Mutational analysis of a nanobody designed against a DUF1508 domain-containing protein

The target was a DUF1508 domain-containing protein from Actinophytocola, possibly a single domain of it. The site combined nonpolar side chains on its strands with neighboring loops that carried several charged residues.

Target sequence: MTPRFRFRRLPDGTIGWMLLGGNNRLIGMAATGSPTPAKAVSGAERAREVVATADITFMVADDRLWYWRIHDAGVLIAVSASGFARRLDALRAAKRFIRAATTAHVQLGVVTVPDRVRERPGPSRTGTR

Starting nanobody sequence: QVQLQESGGGLVQAGGSLRLSCAASGTIFSFLIMGWYRQAPGKERELVAGIQLDGSTNYADSVKSRFTISRDNAKNTVYLQMNSLKPEDTAVYYCAAVPLGDNGKDYWGQGTQVTVSS

All structures and mutational effects were obtained by computation, not by experiment. Residues were numbered sequentially along each chain, without an antibody numbering scheme.

Initially, binder Ile33, Tyr37, Leu47, Gln52, Asn58 and Val98 surrounded target Pro11 and Asp12. In CDR3, Leu100 lay against target Met59, Tyr67 and Val79, and binder Asp106 formed a salt bridge with target Arg8. Each round mutated the best sequence so far, termed the working design, and was judged against it.

In round 1, for the K105Y variant, the predicted strength of binding grew. The CDR3 lysine had lacked a stable partner, whereas tyrosine rested against target Pro114 and Arg116 in a shifted pose. The ring plausibly supplied a packing surface that the flexible lysine had not. K105Y was carried forward.

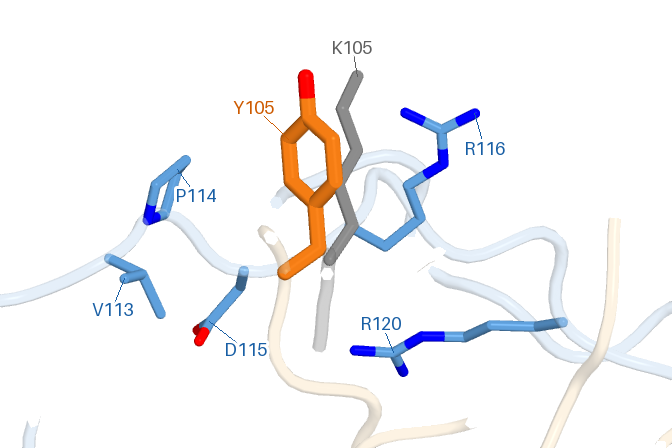
K105Y beside target Pro114, Asp115 and Arg116, with the old side chain gray, the new one orange and target residues blue. Here and below, any dashes link polar atoms that lie close in one sampled model; the discussion ignores those that don't recur across predictions.

In round 2, the sequence containing D106E was predicted to bind more loosely. Glutamate kept the salt bridge to target Arg8 and reached Pro11 and Val113, but the pose moved and the backbone hydrogen bonds to target Pro114 and Arg116 disappeared. In this background, the extra methylene may have displaced the CDR3 backbone.

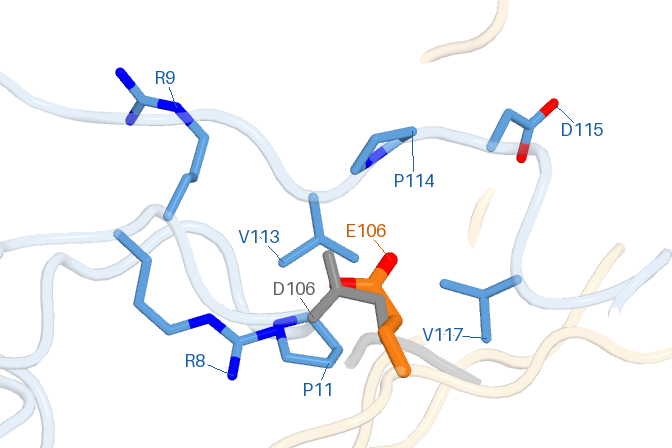
D106E near target Arg8, Pro11, Val113 and Pro114.

In round 3, L32Y left the nanobody a weaker predicted binder. The CDR1 tyrosine retained leucine's contact with target Val79, adding Met29 and a hydrogen bond to the Ala30 backbone. However, binder Val98 lost target Met29, and binder Asn103 lost its bond to target Ser80, suggesting that the ring gained its place at the expense of CDR3.

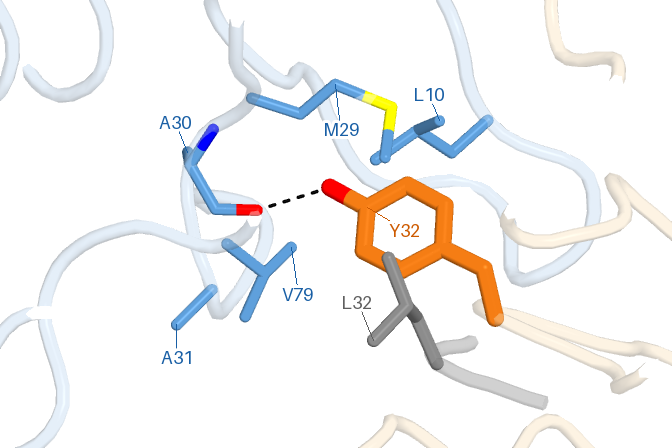
L32Y with target Met29, Ala30 and Val79.

In round 4, variant V98I behaved in the model as a compromised binder. Both side chains touched target Pro11 and Met29 from CDR3, so the contacts did not explain the decline.

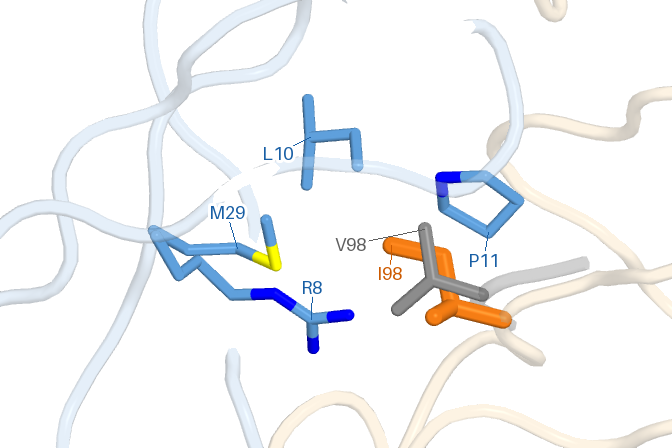
V98I beside target Pro11 and Met29.

In round 5, with I33M/G101V/D106F applied, predicted binding was greatly reduced. Binder Met33 lost target Thr32, while binder Val101 gained packing against target Tyr67. Phe106 met target Pro11 but gave up the Arg8 salt bridge and the Pro114 backbone bond. Loss of the charge pair was a plausible contributor, though it was not isolated.

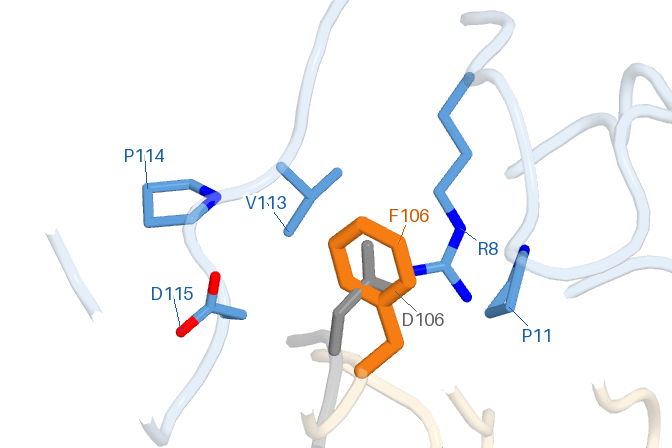
D106F near target Arg8, Pro11 and Pro114.

In round 6, the L53T/A97G/N103D variant showed poorer computed binding. Binder positions 53 and 97 remained marginal to the interface. Asn103 in CDR3 had engaged target Arg8, Met29 and Ser80, whereas aspartate only lay against Leu26. The pose changed and binder Gln52 lost its hydrogen bond to target Asp12, so the cost may have extended beyond the mutated sites.

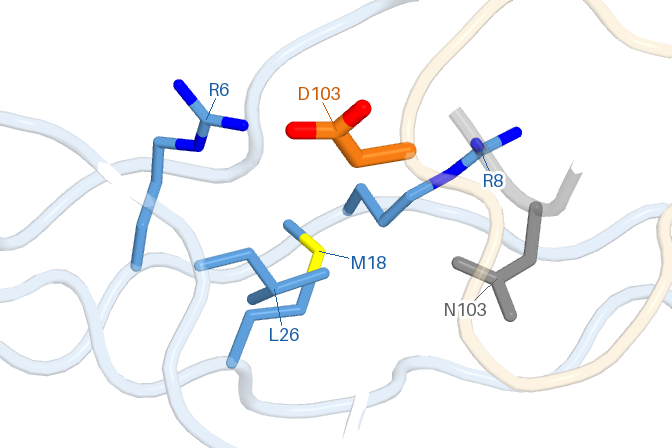
N103D near target Arg8 and Leu26, with the old binder superimposed on the new pose.

In round 7, for the V98I/L100G/G101Q variant, the predicted strength of binding shrank sharply. No reliable pose emerged from which to read new contacts. Glycine removed the CDR3 leucine side chain that had covered target Met59, Tyr67 and Val79, a likely penalty that could not be separated from the other mutations.

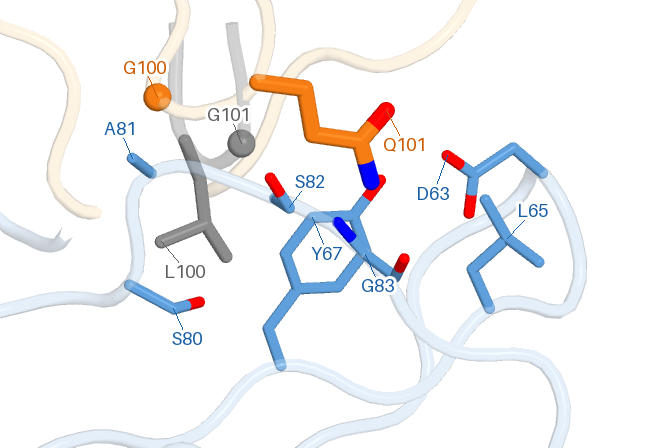
L100G and G101Q placed on the earlier pose, near target Tyr67, Ser80 and Ala81.

In round 8, the sequence containing I33W/G50R/Y107D was predicted to bind far more loosely, and its placement was uncertain. Binder Ile33 and Gly50 had both sat by target Asp12, where much larger residues might not fit. Binder Tyr107 had also offered target Arg116 a ring that aspartate lacked.

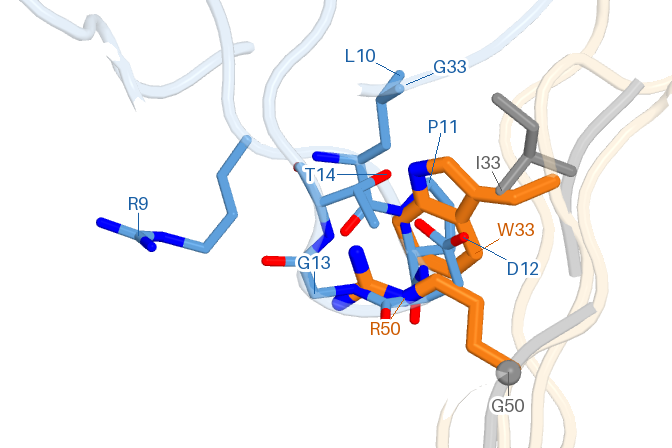
I33W and G50R overlaid on the earlier pose, around target Leu10, Pro11 and Asp12.

In round 9, F29L/I33V/D106E made the nanobody a stronger predicted binder. In CDR1, Phe29 had only grazed target Ala61, whereas leucine packed against Tyr67. Binder Val33 exchanged target Thr32 for Pro11. In the shifted pose, binder Glu106 kept the bridge to target Arg8, touched Pro11 and Val117, and made backbone bonds with Arg116 and Arg118. Because D106E alone had been unfavorable, the smaller CDR1 residues may have accommodated or outweighed it. All three mutations joined the working design.

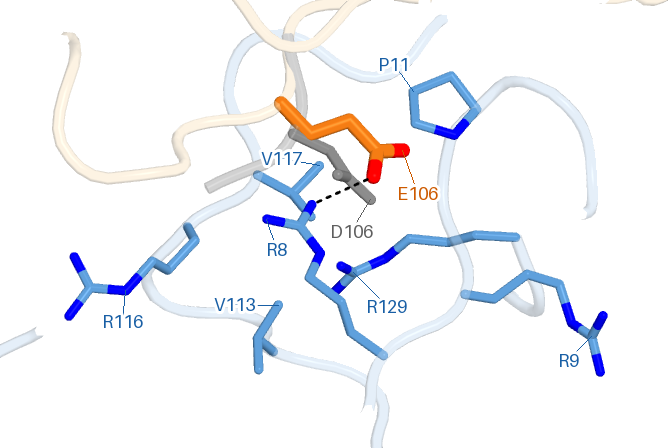
D106E among target Arg8, Pro11, Arg116 and Val117.

In round 10, variant G104Y was modelled as a severely compromised binder. Tyrosine preserved glycine's backbone bond to target Arg8 and added packing against Leu26 and Val113. Yet binder Asn103 lost its backbone pairing with target Ala81, and binder Ile28 lost target Asp62. Glycine's small size or conformational freedom probably mattered to the shape of CDR3.

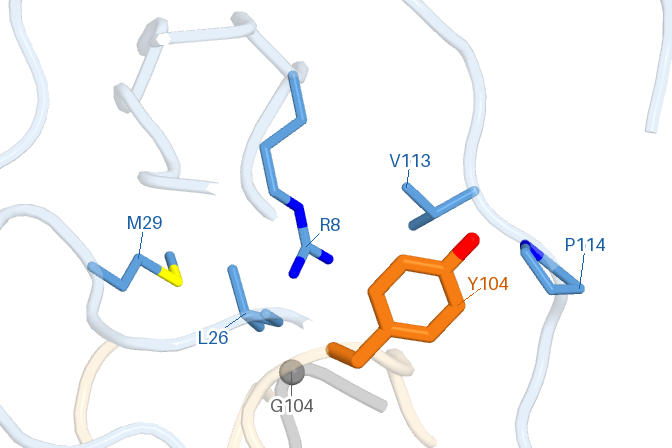
G104Y with target Arg8, Leu26 and Val113.

In round 11, with G50D/N58S/Y105M applied, expected binding was much reduced, and no dependable complex was obtained. In CDR2, Asp50 could have placed a like charge beside target Asp12, whose backbone had been hydrogen-bonded by binder Asn58. The tyrosine that had leaned on target Arg116 and Arg118 was also gone. These possible causes remained unresolved.

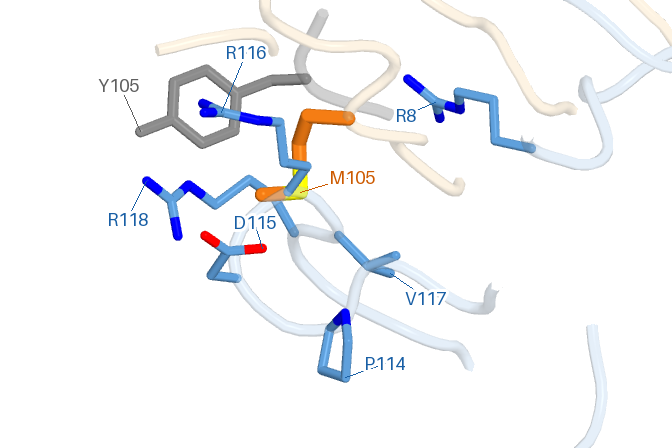
Y105M superimposed on the earlier pose, beside target Arg116 and Arg118.

In round 12, the D102L variant showed essentially unchanged predicted binding. Either residue bonded to target Ala81 through its backbone, which probably explained the tolerance. Some CDR3 contacts with target Val117 and Arg118 lapsed without evident cost, and the mutation was not retained.

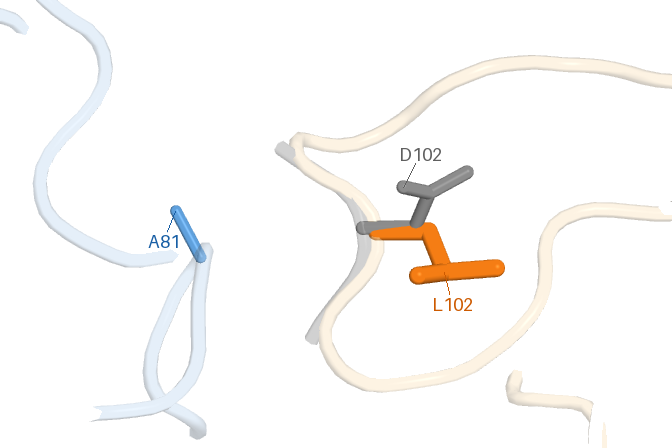
D102L next to target Ala81.

In round 13, for the I28P/G104M/Y105K variant, the computed strength of binding fell steeply, leaving no trustworthy pose. Binder Ile28 had contacted target Asp62 and Asp63, and binder Tyr105 had contacted target Arg116 and Arg118. Replacing binder Gly104 echoed round 10, although proline could also have distorted CDR1.

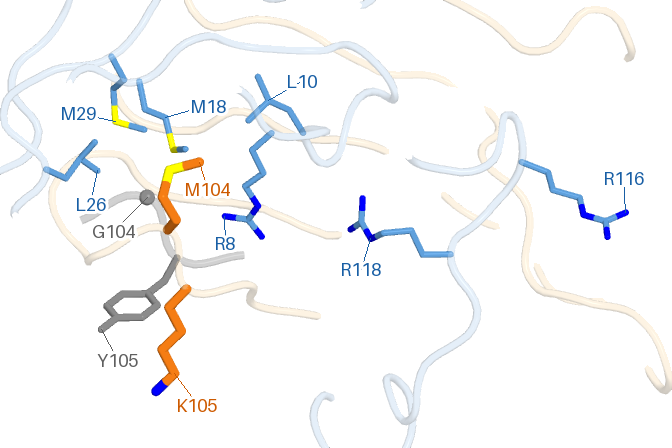
G104M and Y105K with target Arg8, Leu26, Arg116 and Arg118.

In round 14, the sequence containing M34V/V98I/Y105R was predicted to bind more tightly. Binder position 34 stayed peripheral, Ile98 kept valine's contact with target Pro11, and Arg105 gave up tyrosine's packing without finding a lasting partner. Binder Leu29 and Leu32 gained target Met59 and Met29, respectively. The mutated sites' contacts did not explain the gain, which may have reflected better seating of CDR1. All three were carried forward, although V98I alone had been unfavorable in an earlier background.

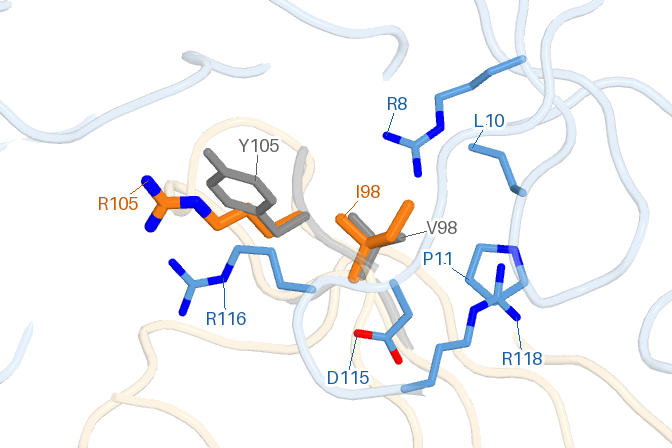
V98I and Y105R with target Pro11, Arg116 and Arg118.

In round 15, I98P left the nanobody a far weaker predicted binder, without a credible pose. Isoleucine had rested against target Pro11. Proline lacks an amide hydrogen and restricts the backbone, so it probably disrupted the base of CDR3.

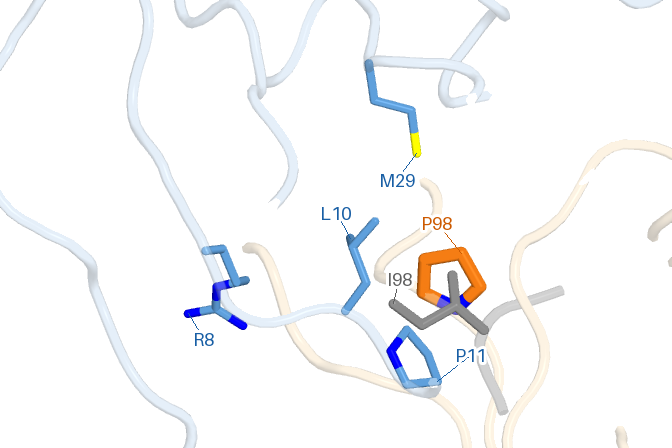
I98P near target Leu10, Pro11 and Met29.

In round 16, variant G50S/I98V/E106K behaved computationally as a heavily compromised binder. Ser50 gained contact with target Asp12 and Val98 with target Met29, but Lys106 forfeited the salt bridge to target Arg8. Binder Leu29 also left target Met59, Ala61 and Tyr67. Charge reversal near an arginine was a likely contributor, consistent with round 5.

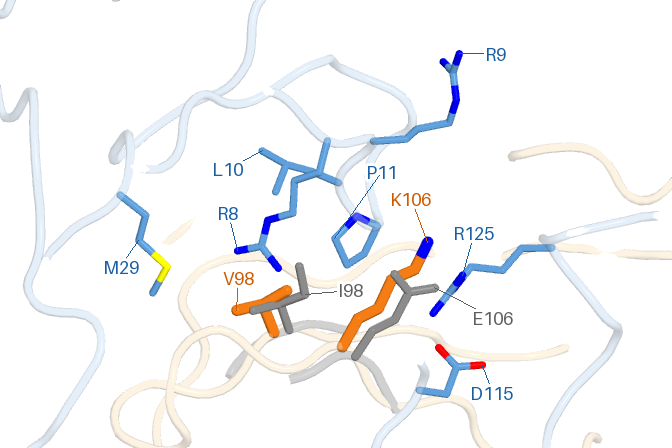
E106K and I98V near target Arg8, Pro11 and Met29.

In round 17, with L53H/A96V/Y107F applied, modelled binding was reduced. Two formerly marginal binder positions became engaged: His53 hydrogen-bonded to target Ala31 and Thr32, and Val96 met target Pro11. Binder position 107 still had no stable contact. The pose shifted, however, and CDR1 lost packing against target Ala31, Ala61 and Tyr67, which may have outweighed these additions.

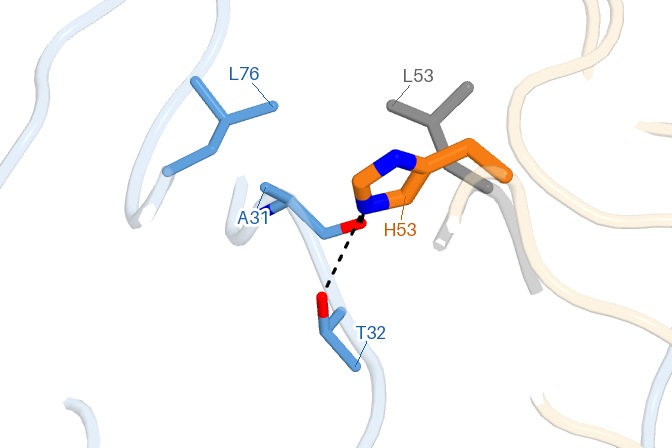
L53H beside target Ala31, Thr32 and Leu76.

In round 18, the L100I/D102S/R105K variant showed about the same predicted binding. Ile100 preserved the nonpolar contact with target Val79, and Ser102 the backbone bond with target Ala81. New contacts from binder Lys105 to target Val117 and from binder Thr27 to target Asp63 brought no clear benefit, so the working design stood.

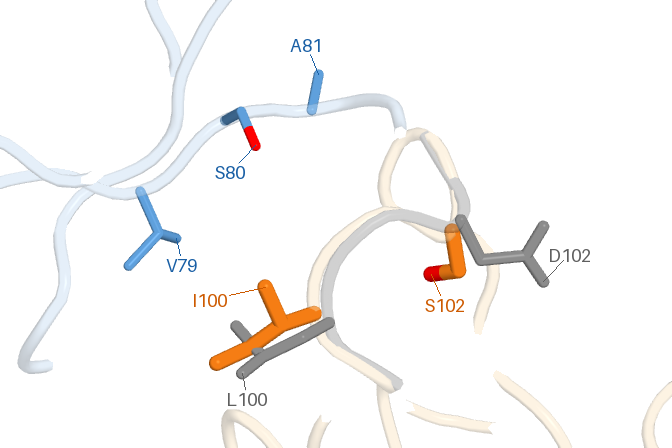
L100I and D102S with target Val79, Ser80 and Ala81.

The best design overall came from round 14 and carried F29L/I33V/M34V/V98I/K105R/D106E relative to the start. Its predicted binding was far better than that of the starting nanobody, and its interface was modelled with confidence.

Final sequence: QVQLQESGGGLVQAGGSLRLSCAASGTILSFLVVGWYRQAPGKERELVAGIQLDGSTNYADSVKSRFTISRDNAKNTVYLQMNSLKPEDTAVYYCAAIPLGDNGREYWGQGTQVTVSS

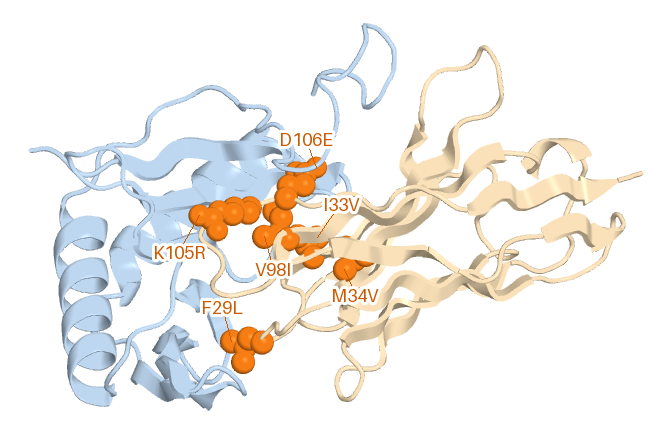
The whole final complex, with the target pale blue, the binder pale orange and side chains that differ from the start as orange spheres.

Overall, the predictions favored a binder that enclosed target Pro11 and Asp12 with compact aliphatic residues at positions 33 and 98, supported by the unmutated Tyr37, Leu47 and Gln52. In the best design, binder Leu29 covered target Met59, Ala61 and Tyr67, and binder Leu32 covered target Met29 and Ala31. In CDR3, the models preferred leucine or isoleucine at 100 against target Val79, glycine at 104, and an acidic residue at 106 for target Arg8, whose better length may have depended on CDR1. Binder position 102 acted through its backbone and accepted varied side chains, while the choices at 98 and 105 appeared to depend on context. The predictions disfavored proline at binder position 98, tyrosine at 32, bulk at 104 and, on the evidence of combined mutations only, replacement of Gly50 or loss of the acid at 106.